Scientist: The target is a LURP-one-related family protein from Leuconostoc: MKHLLMRQHLFSLGGKFDITDDSENTRYTVSGSTFSIPKYFDILDLNSIPIARLTHQVFTFLPKFKLIINEFPEEVEIIKRFSFLKPRYEIEGLGLSVEGNIWDMNFAILQDGREISSVDQRWLAMTSTYDIKIEDESLESVVVAVVVAIDYVKAQSHNSSSASS

The starting minibinder is: STREELIELLAKYDKYPEALGELGEQLFKVSQYIKKATKEQADAILDEIIESAREDGFTDEEAEEKLLRALRQ

Backbone model:
């Protein structure tokens, strides 16, 4: 099992995250597009080489993201479902599913019904930090991308309150 | 007839979502899409909403009533 800490930059163009291990060694960075349609986020290795891309799809009735991971041929989708109660998100592809309170950033990711990761949000030094526990290191970028997608949707909700139509 | 009413109300829904919370935000987004959708697409979206309501523990009739209530005011 591996621990990763994911920190969002509070004021960045396009959205940026740093992903470190428990010793503060950088493992990945996330960089969001600034002026693209559709909006996307690249997950980059230590050499700034993209290893995965998360794209916010356009013309959907609720938020949907496509995740392409260079290592895997199957794409993954992160999909908001209509809900009368709490917001609900689903993951499709690679046998993945989500359990727990995704909206509070407190959830587990399963593959074929077996938990492979858990995510918890904490507040450190005025920024939110996501504590990620991973059983399968080959799926690290999936877990990172899920957090980015949900964080983006939450940020869009705050920004939409100030948007003119 | 209930389905026809729901589709008409969804197409007319124009309240901005901040005052109505999460459900209102979702209805606003659905409405924007339905305004440009074919009838077949609108029927499919309503089917997805009803199916999702079952996952929230509502019967189809309860989901339709909740939608009517939210869309009318």

Where do they meet?

Colleague: Binder helices surround the target's loop phenylalanines F61, F82 and F84, while acidic binder residues pair with target K80 and R88. All structures and binding changes here are computed, with no measurement to confirm them.

Scientist: Binder E22 pairs with target K80 and touches P87; binder Q26 contacts target L62, F82 and the S83 backbone. Suppose E to D at position 22 and Q to G at position 26 are introduced. What happens?

Colleague: Predicted binding weakens greatly, and no reliable pose emerges. This round cannot separate the edits, and the start remains the parent sequence.

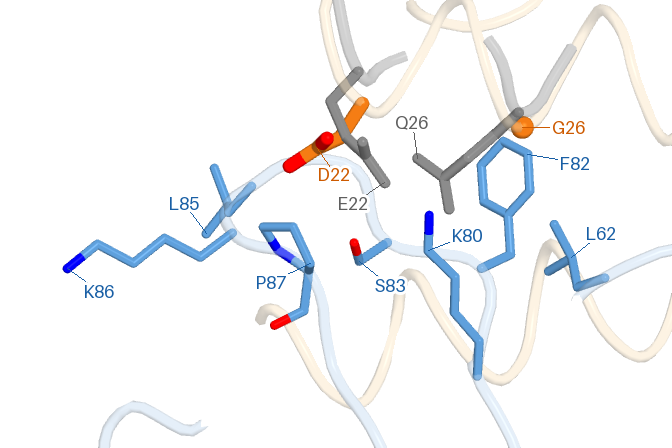
E to D at position 22 and Q to G at position 26 (old gray, new orange), near target K80 and F82 (blue). In every panel, a dashed line is a polar contact in that particular model; some don't hold up in repeat predictions, and the text doesn't count them.

Scientist: Weaker or stronger with only Q to G at position 26?

Colleague: Weaker, in the prediction. Glycine only grazes target F82, so glutamine's packing and hydrogen bond probably matter. Glycine may also loosen the helix.

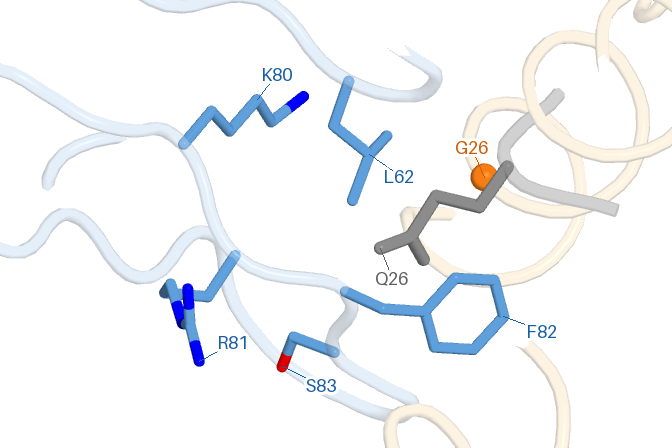
Q to G at position 26, near target L62, F82 and S83.

Scientist: Does E to D at position 22 alone leave binding intact?

Colleague: Yes, predicted binding is essentially untouched. Aspartate loses target P87 but keeps the K80 salt bridge, which apparently suffices.

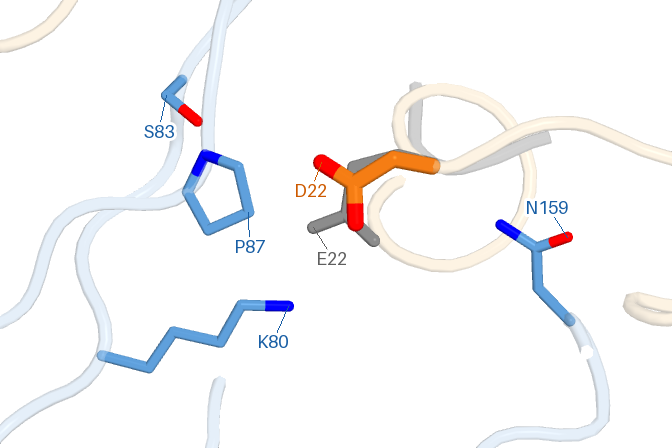
E to D at position 22, near target K80 and P87.

Scientist: Binder A63 touches target F84. Suppose A to V at position 63 accompanies Q to H at position 26, beside target F82?

Colleague: Expect much weaker binding, with no dependable pose. Either bulkier residue might crowd the target loop.

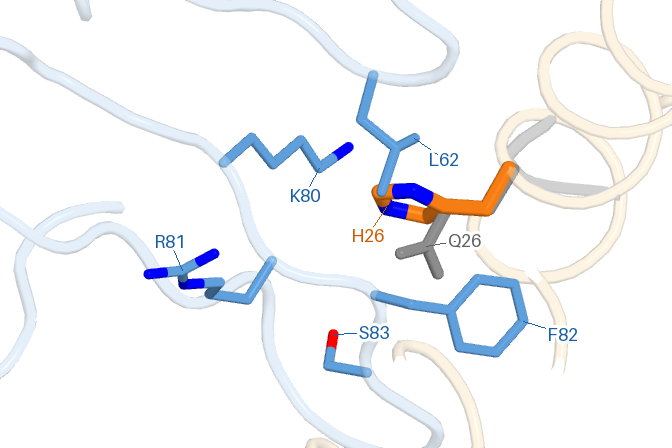
Q to H at position 26, near target L62 and F82.

Scientist: Binder L27 rests against target F82. Weaker or stronger with L to H at position 27?

Colleague: Weaker, as modelled. The pose shifts, histidine makes a backbone hydrogen bond with target S157, and the salt bridge to target K80 disappears. A polar ring probably suits this greasy spot poorly.

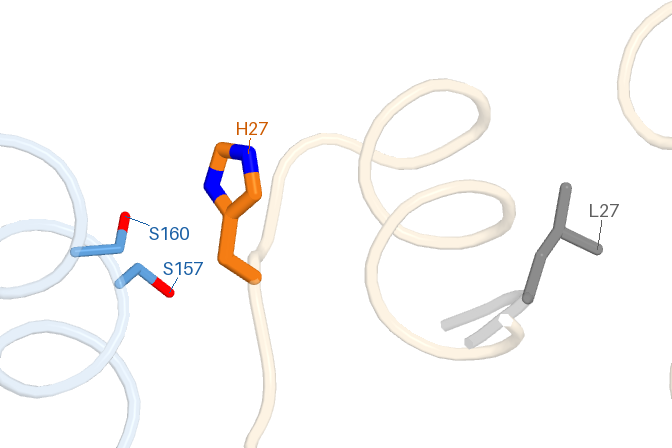
L to H at position 27, near target S157 and S160.

Scientist: Binder E18, in a loop, touches target S161. Does E to S at position 18 preserve binding?

Colleague: Yes, little change is predicted. Serine has no lasting contact, suggesting the old one is dispensable.

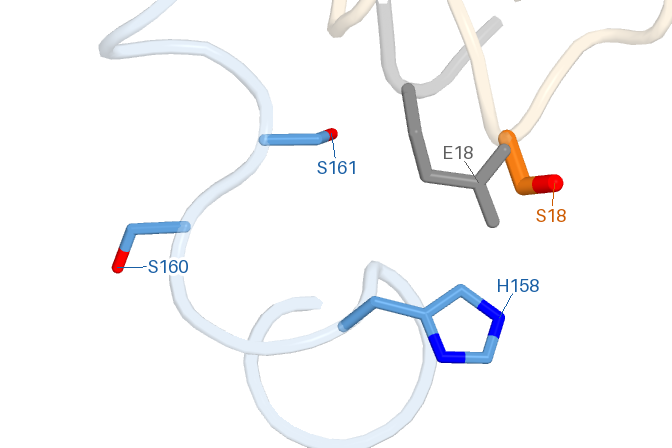
E to S at position 18, near target S161.

Scientist: Binder L23 touches target F82 and F84, and binder I49 also meets F82. What follows from L to Q at position 23 with I to V at position 49?

Colleague: A large predicted loss, without a trustworthy pose. Added polarity and reduced bulk may undermine the hydrophobic pocket around target F82, though neither edit is isolated.

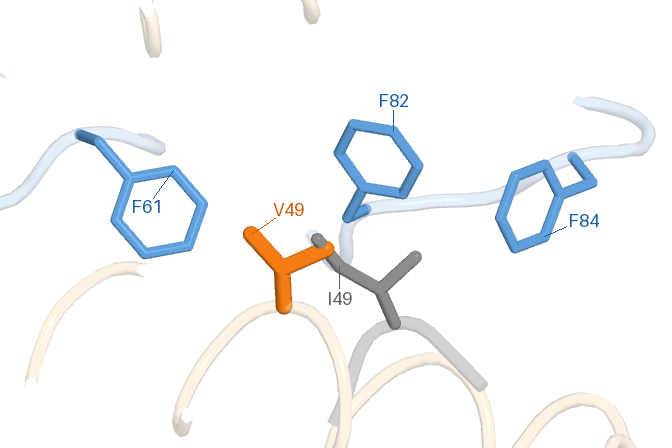
I to V at position 49, near target F61, F82 and F84.

Scientist: Binder K39 has no stable target partner. Weaker or stronger with K to E at position 39?

Colleague: Neither, by prediction. Glutamate finds no partner either, so the charge is probably too distant to matter.

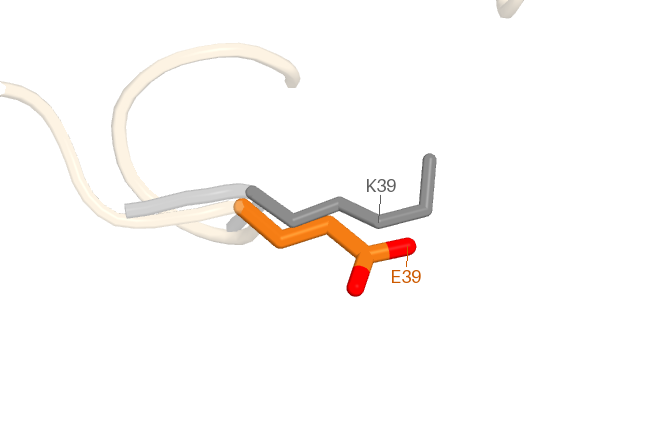
K to E at position 39, with no target residue nearby.

Scientist: Does I to L at position 49, against target F82, leave binding intact?

Colleague: No, it impairs predicted binding. Leucine still meets target F82 and binder Y33 gains target F59, but binder V30 loses F82. Side-chain shape seems to matter here.

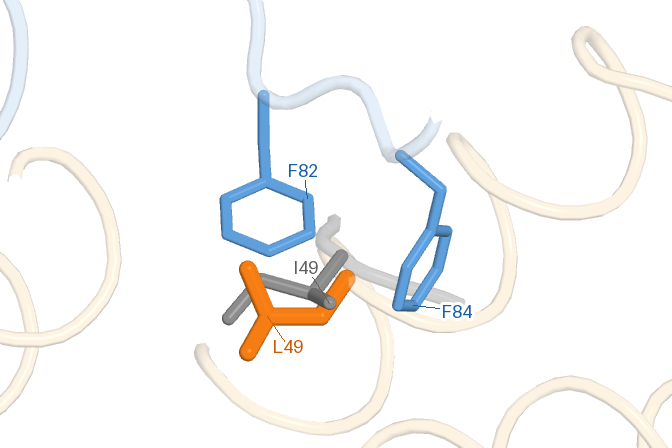
I to L at position 49, near target F82 and F84.

Scientist: Binder S52 and D56 hydrogen-bond to the target backbone at F82 and F84 respectively, and both engage target R88. Suppose we take S to D at position 52 and D to E at position 56?

Colleague: Predicted binding improves, and this becomes the parent sequence. Binder D52 adds packing against target R81 and F82. Binder E56 gives up the salt bridge to target R88 but bonds to the backbone of both F84 and L85. Its longer reach may help, though neither edit can take sole credit.

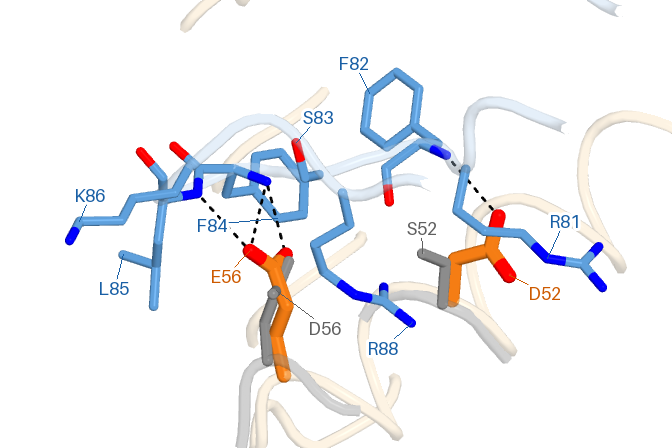
S to D at position 52 and D to E at position 56, near target R81, F84 and L85.

Scientist: Weaker or stronger with L to F at position 23, where leucine meets target F82 and F84?

Colleague: Far weaker, computationally, with no convincing pose. There is probably no room for another ring.

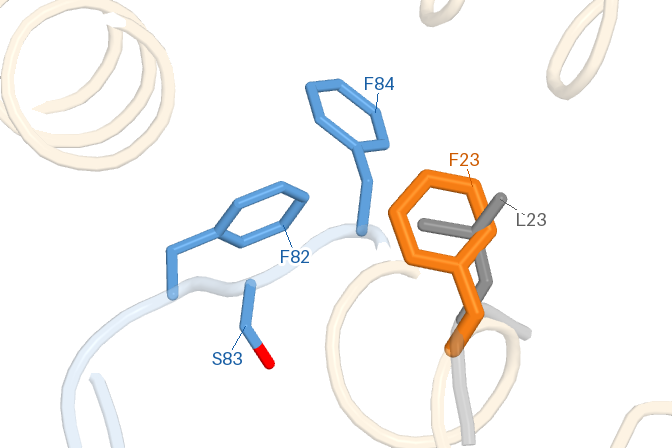
L to F at position 23, near target F82 and F84.

Scientist: Does binding survive L to I at position 23 with Q to I at position 26, both bordering target F82?

Colleague: It is predicted to suffer badly. Binder I23 keeps only target F84, while binder I26 retains packing but loses the hydrogen bond to target S83. Either loss could contribute.

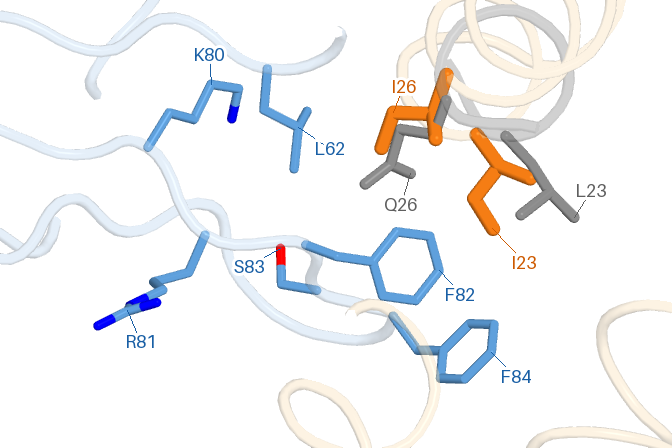
L to I at position 23 and Q to I at position 26, near target F82 and S83.

Scientist: Binder K29 just brushes target F61 and P63. What would K to F at position 29 do?

Colleague: It improves modelled binding and joins the parent sequence. The ring lies against target P63 and V153, probably covering hydrophobic surface that lysine leaves unused.

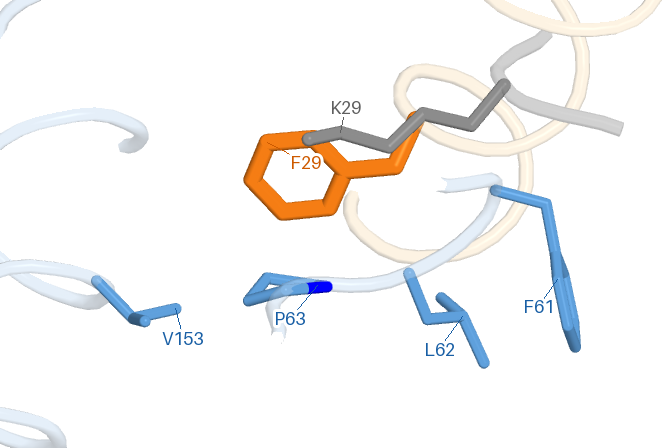
K to F at position 29, near target P63 and V153.

Scientist: Binder K15 lacks a regular partner, while binder E22 pairs with target K80. Weaker or stronger with K to M at position 15 and E to G at position 22?

Colleague: Weaker is the prediction. Neither new residue holds a contact. The missing salt bridge is the likelier cause, even though binder Q26 gains a hydrogen bond to target K80.

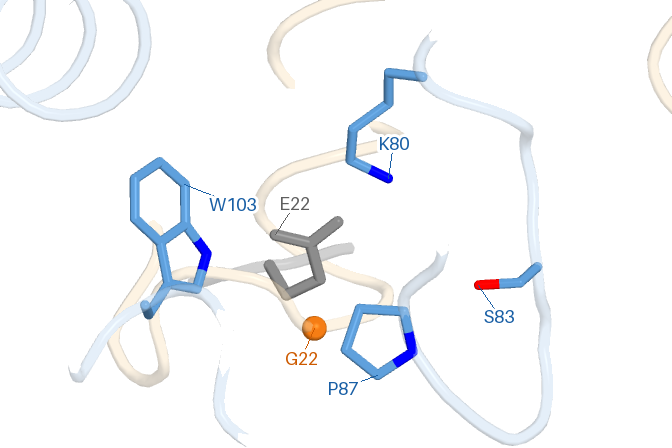
E to G at position 22, near target K80 and P87.

Scientist: Binder A53 sits against target F84. Does A to L at position 53 leave binding intact?

Colleague: No, predicted binding falls sharply and the pose is uncertain. Leucine probably fills space the target ring needs.

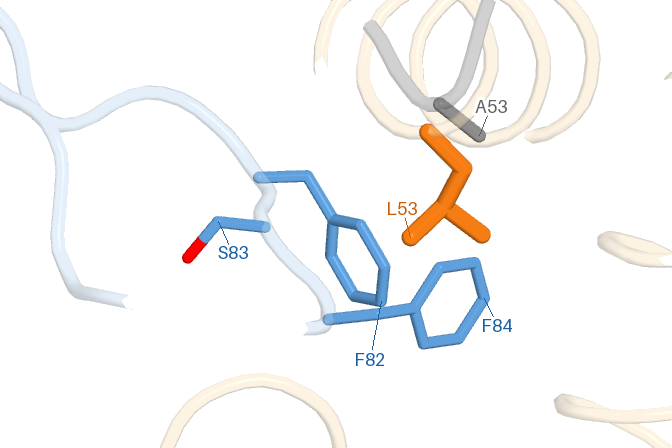
A to L at position 53, near target F84.

Scientist: Suppose F to I at position 29 replaces the ring touching target P63 and V153?

Colleague: Binding is expected to weaken. Isoleucine loses both and only skims target F61, suggesting hydrophobicity needs enough reach here.

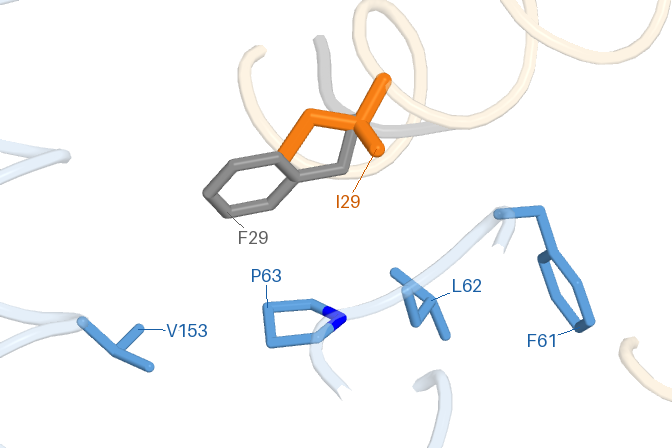
F to I at position 29, near target F61, P63 and V153.

Scientist: Binder E22 still contacts target K80 and P87. Weaker or stronger with E to D at position 22 in this parent sequence?

Colleague: Stronger, as computed, and it is carried forward. Aspartate keeps both contacts, and binder Q26 gains a hydrogen bond to target K80. Since the same edit is neutral in the starting design, its benefit apparently depends on the intervening edits.

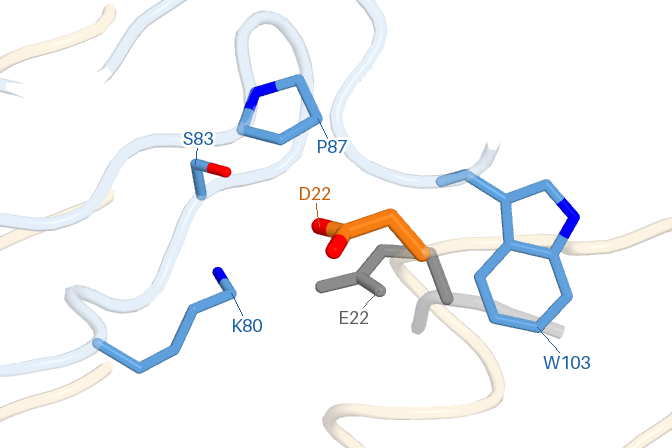
E to D at position 22, near target K80, P87 and W103.

Scientist: Does D to L at position 22, replacing that partner of target K80, preserve binding?

Colleague: No, the predicted loss is large. Leucine touches target K86, P87 and W103, but that packing seems unable to replace the salt bridge.

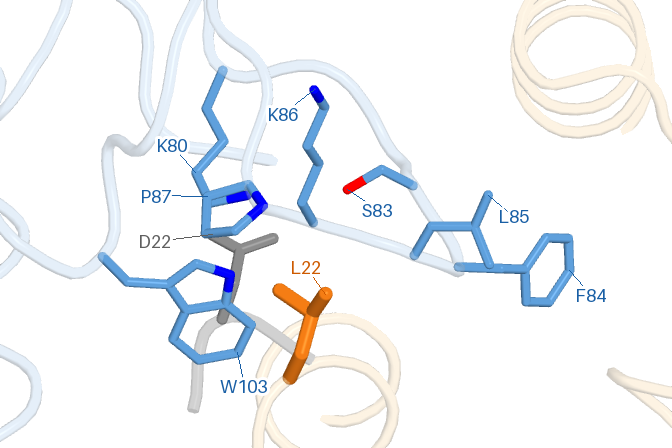
D to L at position 22, near target K80, K86 and P87.

Scientist: Binder F58, in a loop, covers target F84 and L85. Suppose F to M at position 58 accompanies D to L at position 22?

Colleague: Expect much weaker binding again. Binder L22 touches target L85, K86 and P87, and binder M58 keeps only target F84. The leucine alone is already costly, so methionine's share is unclear.

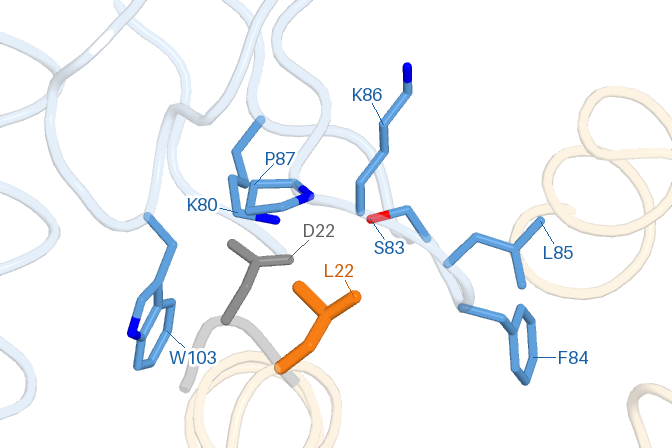
D to L at position 22, near target L85, K86 and P87.

Scientist: Which design comes out best?

Colleague: The one carrying D22, F29, D52 and E56, predicted to bind far better than the start: STREELIELLAKYDKYPEALGDLGEQLFFVSQYIKKATKEQADAILDEIIEDAREEGFTDEEAEEKLLRALRQ

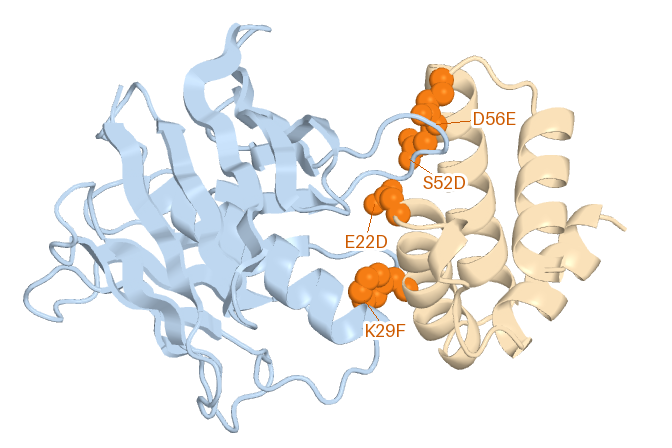
The final complex, with the target pale blue, the binder pale orange and changed side chains as orange spheres.

Scientist: What does this target want from a binder?

Colleague: The predictions favor a closely fitted hydrophobic pocket for target F82 and F84, built from binder L23, I49, F58 and a small A53, while binder Y33 and I45 cover target F61. An aromatic ring at binder position 29 extends that surface to target P63 and V153.

Around it, they favor an acid at binder position 22 for target K80, and glutamine at 26 for both packing and hydrogen bonding. Binder D52 and E56 are favored as a pair, engaging target R81 and the loop backbone.

They argue against extra bulk at binder positions 23 and 53, histidine at 27, altered branching at 49, glycine at 26, and trading the charge at 22 for hydrophobic contact.